# Editing a Minibinder Against Ferredoxin

The target was a ferredoxin from the Terrabacteria group.

Target sequence: MTNSPIPASSTSETALQQGVLQQSVDALALTSIQRHVLICADQSIPKCCDKAASLEAWDYLKNRLKELKLDIPTAERPTSIFRTKVHCLRVCQKGPILLVYPDGVWYHSATPSVIERIIQEHLIGGQVVEEYAFLSHPLPDLPQP

Starting binder sequence: GSEREKRRRFYATIDEFYEKIKAGMSEEEFREEVRRVVREKGLDEKEFLKIAEYLYKFVRKNQ

Backbone model:
């Protein structure tokens, strides 16, 4: 009675999985991100604001960042601003709630006109929009290799 | 300072203008209202128009 060899190819599967994820990393330019904007929108139970209003704010943020080319890196600015719609940021008052990391600035009442001001003054101009900010808690720097 | 107050006034005007756009504006009414507001409040016309035009297009595209 002879034993059949069992093929091993775990290296090939790992390389394939890394290749698929690397395509996403490249396509989304994930390593160019220097700011991440999160907005609470599209909640099934809209406690912080009307669902339609939160979706309007999300659409404005997404489309305006794209129109200004802030969501992709450029030769003049090799960084980008990433944006994510989340169902809950756990602050259920005075929505839409908008959060900017790593700055750690939390905004209330982020309607389209307020988002426009945040884009121009904070994301482009580097100045927090104090009228709508209710917390500034920058994330700590991480050690660099 | 005075620069910060000018920026607040500018964006307060943008917010009021956005509400008017959402209530309904023809393109002719939009252009007339931009001229009126810029003159009355002493705004930078080029900067205001850039934002106002985007807001107008945004609202119209979603209606």

Every structure and binding effect described here was computed, not measured.

## Y11→I/K22→L/F58→I

This design ranked far lower than the starting binder, which served as the first baseline, and could not be placed reliably on the target. In binder helix 1, Y11 had rested against target R117, Q120 and E121, while K22 had formed a salt bridge with target E56. In binder helix 3, F58 had covered target E56, D59 and Y60. Two rings and a charge pair disappeared together, so no single edit could be blamed.

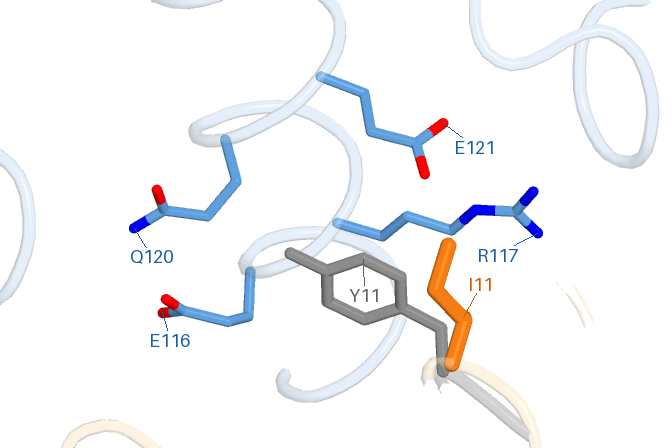
Y11→I overlaid on the baseline pose near target E116, R117, Q120 and E121, with the old side chain gray, the new one orange and target residues blue. Only one of the repeated predictions is pictured each time, with dashes for its possible hydrogen bonds; the description keeps to bonds found in a majority of the models.

## D15→T

This helix 1 edit was predicted to diminish binding sharply, and it left the binder's position uncertain. Binder D15 had touched target S113 and hydrogen-bonded to it. Threonine can also form hydrogen bonds, but it is neutral, branched near the backbone and less suited to helices, any of which may have mattered.

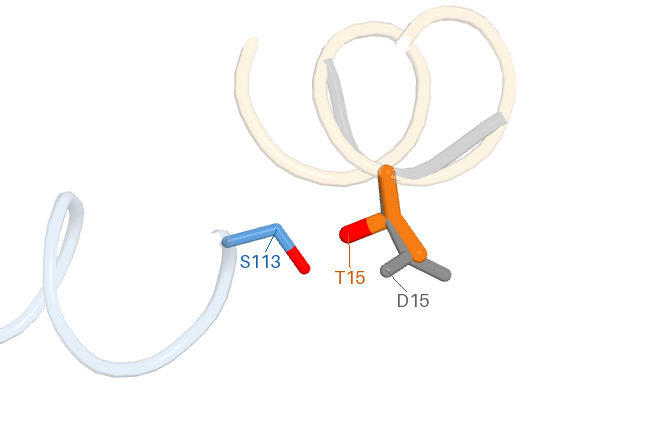
D15→T overlaid on the baseline pose beside target S113.

## Y11→L/D15→S/K22→E

These helix 1 edits ranked far below the baseline, with no dependable model of the complex. Leucine removed the ring beside target R117, and serine shortened and neutralized the partner of target S113. Glutamate put a negative charge where binder K22 had paired with acidic target E56, plausibly turning attraction into repulsion.

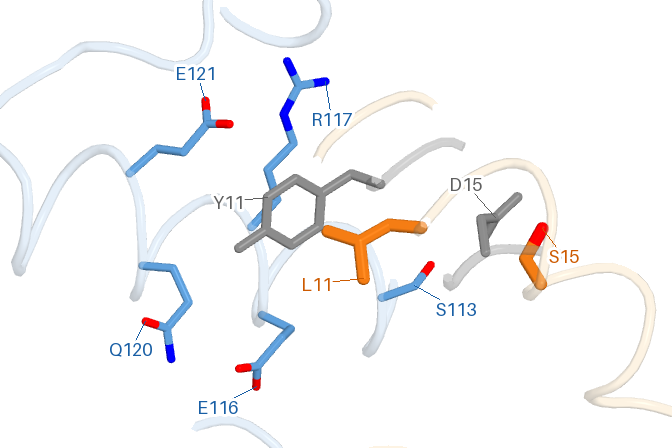
Y11→L/D15→S overlaid on the baseline pose near target S113, R117, Q120 and E121.

## R7→F

Predicted binding diminished greatly with this helix 1 edit, and no convincing pose emerged. Binder R7 had only grazed target E121, so its contacts did not explain a loss this large. Its positive charge may have been useful near that acidic residue.

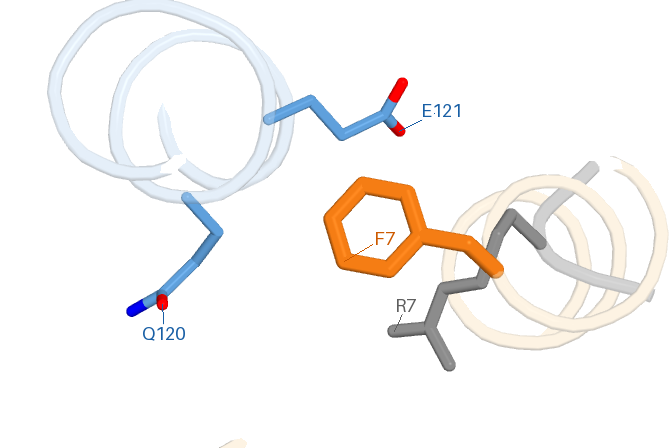
R7→F near target Q120 and E121.

## Y54→H/L55→E/F58→H

The design with these helix 3 edits ranked much lower and had no trustworthy placement. Binder Y54, L55 and F58 had all leaned against target Y60, with Y54 also reaching target R64 and E67. Smaller, more polar rings and a charged glutamate probably spoiled this hydrophobic patch.

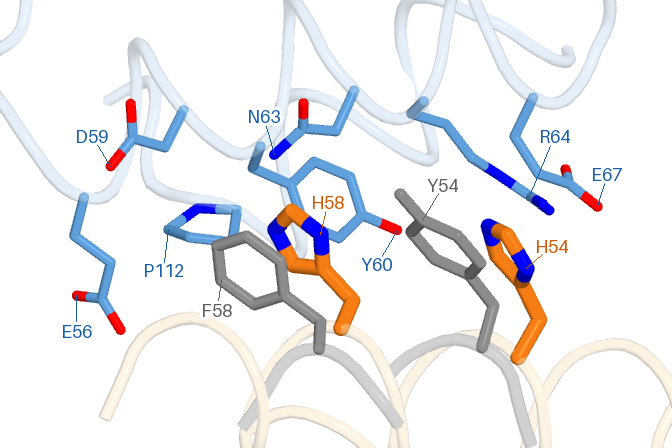
Y54→H/F58→H overlaid on the baseline pose near target E56, D59, Y60, R64 and E67.

## Y54→F

Removing this helix 3 hydroxyl was predicted to boost binding, and the design became the baseline. Binder F54 gave up the tyrosine's hydrogen bond to the backbone of target R64, but stayed against Y60, R64 and E67 and added N63. Binder F58 also gained target N63, while binder Y11 lost its packing against target E121. The ring appeared to matter more than the hydrogen bond.

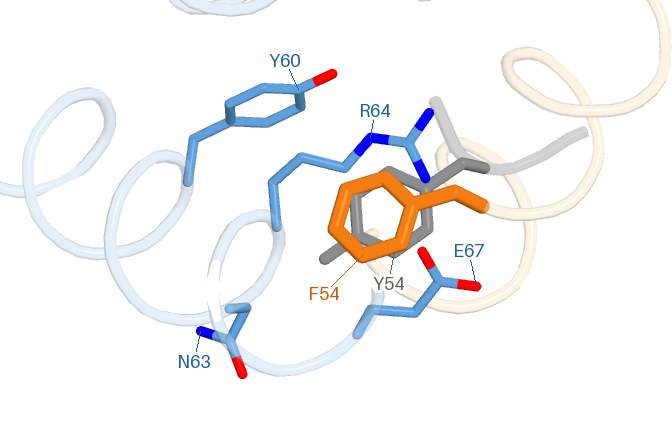
Y54→F among target Y60, N63, R64 and E67.

## D15→N/I51→T

This pair ranked far lower than the new baseline. Binder N15 in helix 1 still touched and hydrogen-bonded to target S113, and binder T51 in helix 3 still met target E116, so the contacts offered no explanation. The cost may have come from losing the charge at 15, the hydrophobic bulk at 51, or both.

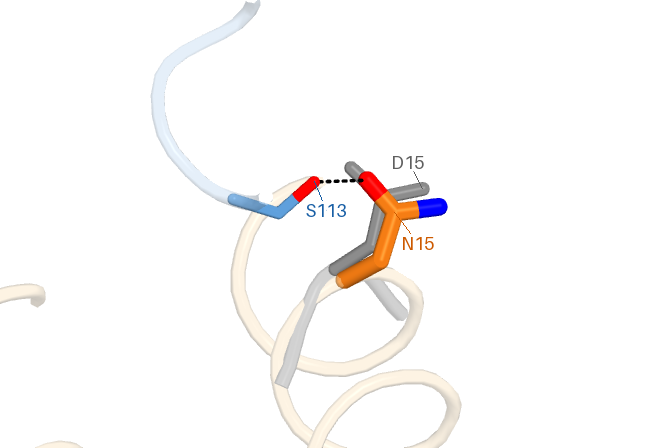
D15→N beside target S113.

## K50→E/F54→W

These helix 3 edits left predicted binding essentially unchanged, and neither was kept. Binder K50 had only brushed target R64, whereas E50 formed a salt bridge with it but also came close to the like charge of target E116. Those effects may have canceled. Binder W54 covered the same target residues as phenylalanine, suggesting room for a larger ring.

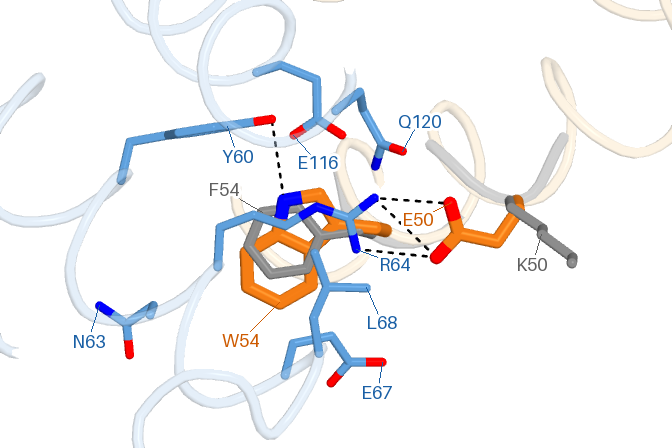
K50→E/F54→W near target Y60, N63, R64, E67 and E116.

## R4→K/R8→T/I14→Q

Together, these helix 1 edits were predicted to diminish binding. Binder position 4 lost a faint contact with target E130, and position 8 lost its salt bridge to target E131. Binder Q14 did more than isoleucine, which had just skimmed target S113: it lay against S113 and E116 and hydrogen-bonded to Y60. However, binder R7 lost a salt bridge it made with target E121 in this baseline, and binder L55 left target Y60. The losses apparently outweighed the gains.

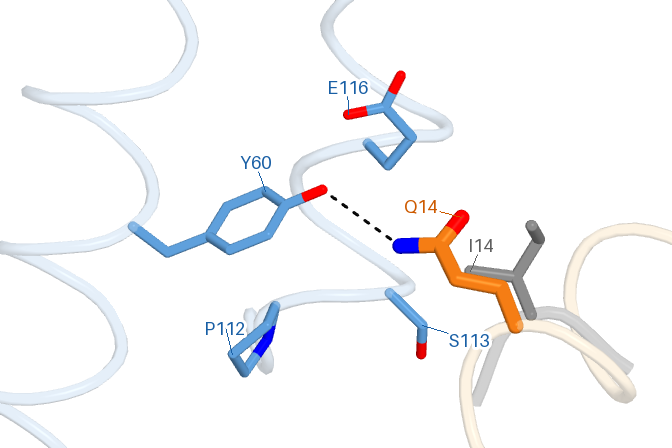
I14→Q near target Y60, P112, S113 and E116.

## F54→R/F58→Y

A steep drop in rank followed these helix 3 edits, and the binder's location became unclear. Binder F54 and F58 had both lain against target Y60 and N63. Arginine replaced a hydrophobic ring with a positive charge near target R64, a likely mismatch, although the hydroxyl added at 58 could also have contributed.

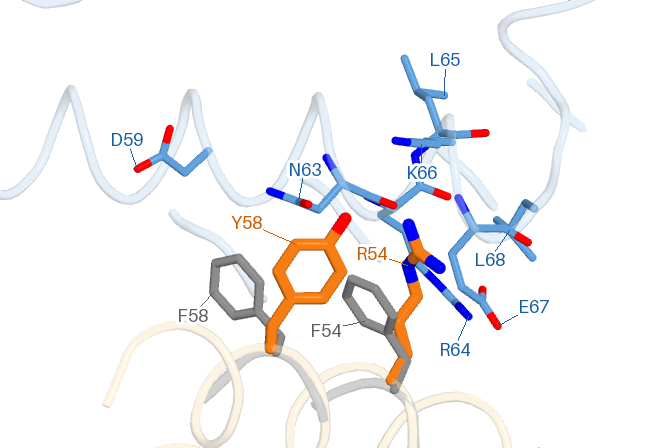
F54→R/F58→Y overlaid on the baseline pose near target D59, N63, R64 and E67.

## Y11→I

On its own, this helix 1 edit was predicted to diminish binding severely, leaving no credible pose. In the baseline, binder Y11 lay against target E116 and R117. A flat ring can cover the long stems of such charged side chains, which a short, branched isoleucine probably could not do.

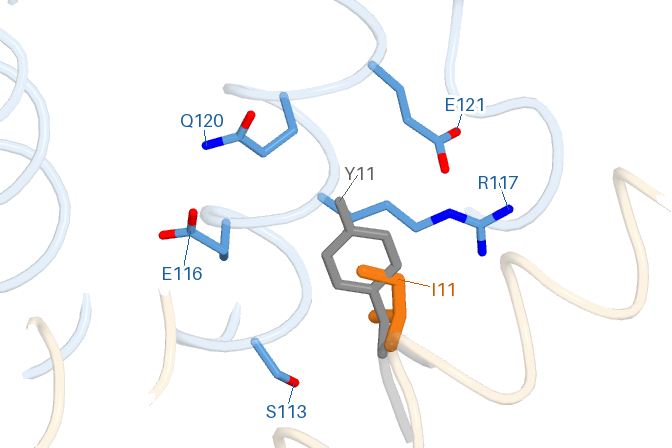
Y11→I overlaid on the baseline pose near target E116, R117, Q120 and E121.

## R7→Y/R8→P

This design fell far below the baseline in rank, and its docking was unresolved. Binder R7 and R8 had formed salt bridges with target E121 and E131, respectively. Both charges were removed, and proline, which cannot donate a backbone hydrogen bond, may also have distorted helix 1.

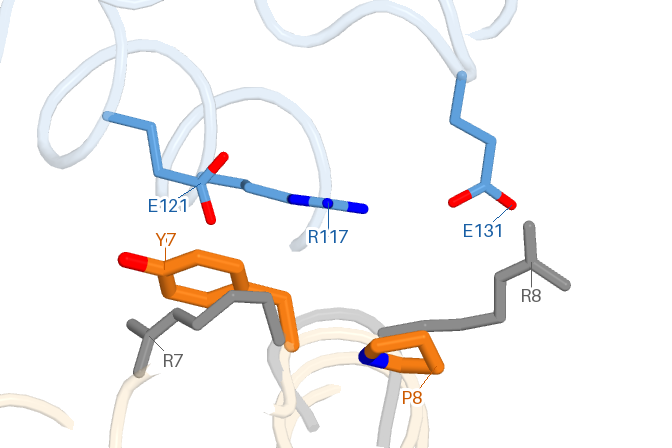
R7→Y/R8→P overlaid on the baseline pose near target R117, E121 and E131.

## Y11→W/D15→E

These helix 1 edits ranked higher and were carried into the baseline. Binder W11 kept the tyrosine's contacts with target E116 and R117, extended to Q120 and E121, and hydrogen-bonded to E121. Binder E15 traded target S113 for a salt bridge with R117 and both packing and a hydrogen bond with Y132, though it approached the like charge of E131.

Elsewhere, binder L55 gained target P112, binder Y18 shifted its packing from target E56 to S113, and binder F58 exchanged target N63 for E56. Greater reach probably helped, but the two edits' contributions could not be separated.

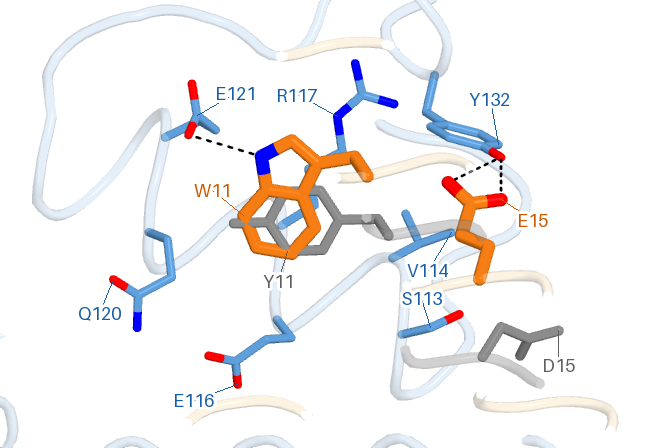
Y11→W/D15→E among target S113, E116, R117, Q120, E121 and Y132.

## F17→M/L55→M/N62→R

This combination was predicted to boost binding and became the next baseline. In helix 3, binder N62 had made no lasting contact, but R62 reached target E56 and formed a salt bridge with D59. Binder M55 stayed against target Y60 and exchanged P112 for S113. Position 17 in helix 1 remained out of regular contact.

Binder E15 returned to target S113, giving up its R117 salt bridge and Y132 hydrogen bond but escaping E131. The new arginine beside an acidic patch was a plausible source of the gain, though it was never tested alone.

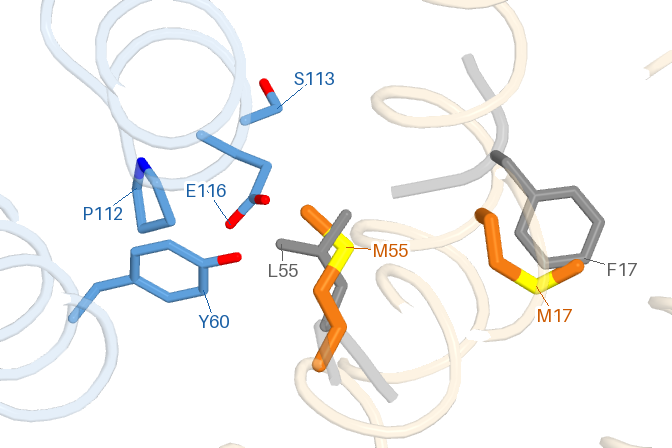
F17→M/L55→M with target Y60, P112, S113 and E116.

## W11→Y/F54→Y/R62→N

Restoring these starting residues gave a design that ranked lower. Binder Y11 retained target R117 and E121 but lacked tryptophan's hydrogen bond and its contacts with E116 and Q120. Binder Y54 regained the hydrogen bond to the target R64 backbone and lost N63. Binder N62 no longer engaged target E56 or D59. Reduced coverage and the missing salt bridge could each have contributed.

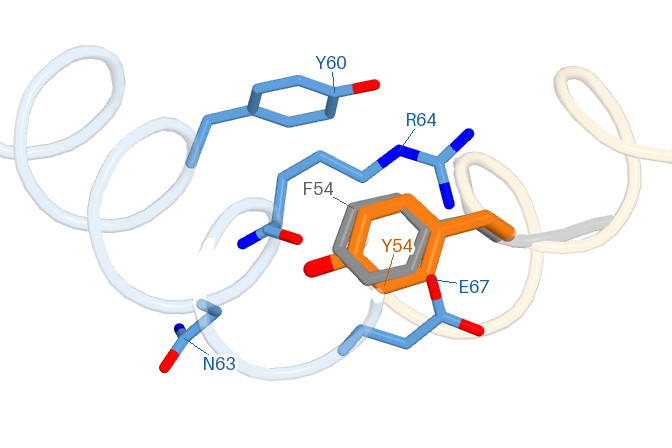
F54→Y beside target Y60, N63, R64 and E67.

## R8→K/I51→V/F54→M

Binding was predicted to diminish with these edits. In helix 1, binder R8 had no persistent partner in this baseline, and K8 only brushed target R117 and E131. In helix 3, the shorter V51 nearly lost target E116. Binder M54 touched target R64 and E116 but abandoned Y60, N63 and E67. Binder E15 moved from target S113 to hydrogen-bond with Y132, and binder Y18 gained S113. Thinner packing along helix 3 seemed the likeliest cost.

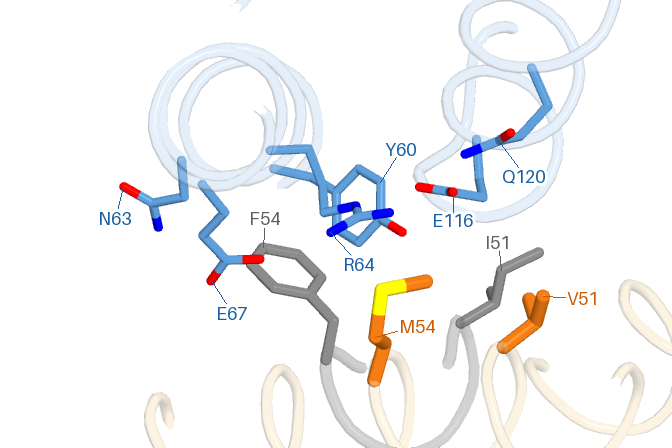
I51→V/F54→M near target Y60, N63, R64, E67 and E116.

## Y18→V/K50→F

The baseline stayed in place, as this pair ranked lower. Binder Y18 in helix 1 had hydrogen-bonded to target E56 and rested against E56 and P112; valine kept none of this. Binder K22 also lost its salt bridge to E56, although binder R62 gained one. In helix 3, binder F50 replaced a marginal contact with target R64 by packing against L68, while binder M55 and F58 picked up target P112 and E56, respectively. These additions apparently did not make up for the tyrosine.

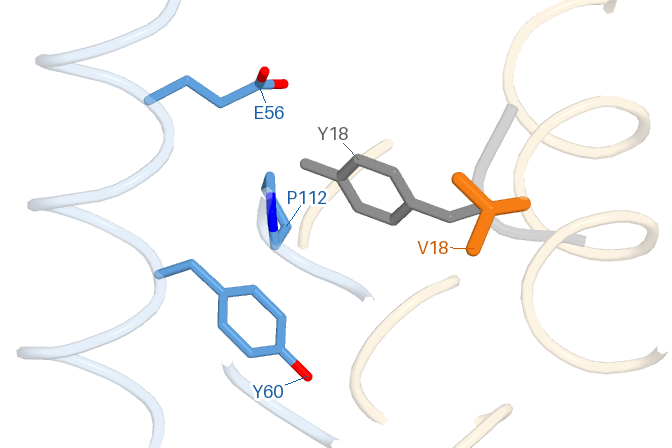
Y18→V near target E56, Y60 and P112.

## F54→Y

Made alone, this helix 3 edit ranked about level with the baseline and was not adopted. Binder Y54 again hydrogen-bonded to the target R64 backbone and lost N63, while retaining Y60, R64 and E67. The earlier advantage of phenylalanine therefore seemed to depend on the surrounding sequence. The result also suggested that the drop with W11→Y/F54→Y/R62→N came mainly from position 11, position 62 or both.

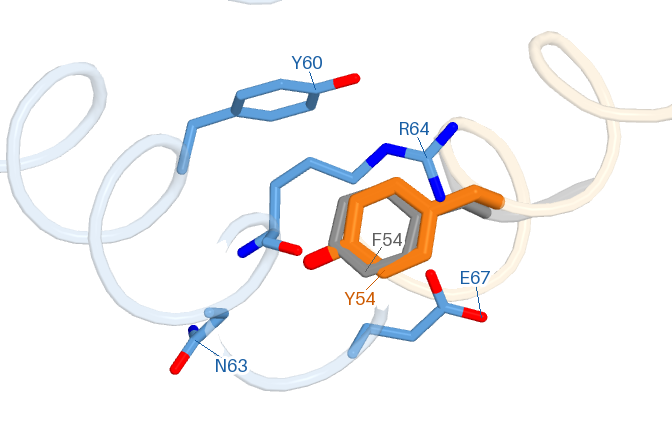
F54→Y among target Y60, N63, R64 and E67.

## The resulting binder

The best design carried Y11→W/D15→E/F17→M/Y54→F/L55→M/N62→R. It ranked far higher than the starting binder, and its interface was predicted with confidence.

Final binder sequence: GSEREKRRRFWATIEEMYEKIKAGMSEEEFREEVRRVVREKGLDEKEFLKIAEFMYKFVRKRQ

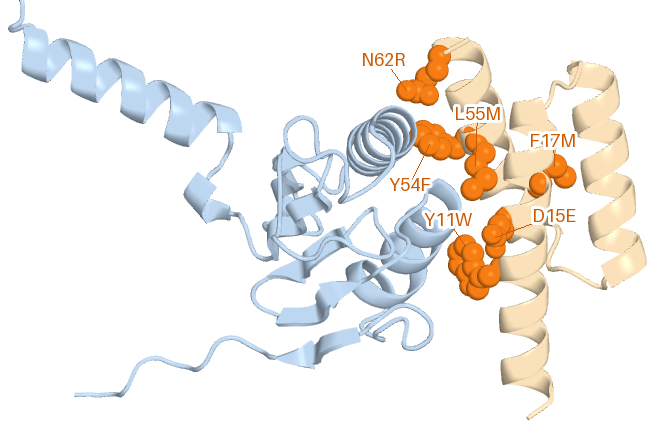
The final complex, with the target pale blue, the binder pale orange and side chains that differ from the start shown as orange spheres.

## What this target wants from a binder

The predictions favored large aromatic side chains at two sites. At binder position 11, tryptophan spanned target E116, R117, Q120 and E121, whereas isoleucine was very costly. At binder position 54, phenylalanine covered target Y60, N63, R64 and E67, with tyrosine comparable in the final sequence and tryptophan tolerated alongside K50→E. Binder M55 and F58 completed the hydrophobic patch around target Y60, and binder I51 rested against target E116.

Around that core, the higher-ranked designs met target E56 and D59 with the positive charges of binder K22 and R62 and the hydroxyl of binder Y18. They also kept an acidic residue at binder position 15, near target S113, and arginine at position 7, where phenylalanine alone caused a large predicted loss.

The predictions argued against losing the ring at 11, neutralizing 15 or removing the charge at 7. With less certainty, because the edits came in groups, they disfavored shrinking 18 or 51, making the helix 3 patch polar, placing an acid at 22 and putting proline in helix 1. An added hydrogen bond or salt bridge did not by itself ensure a higher rank.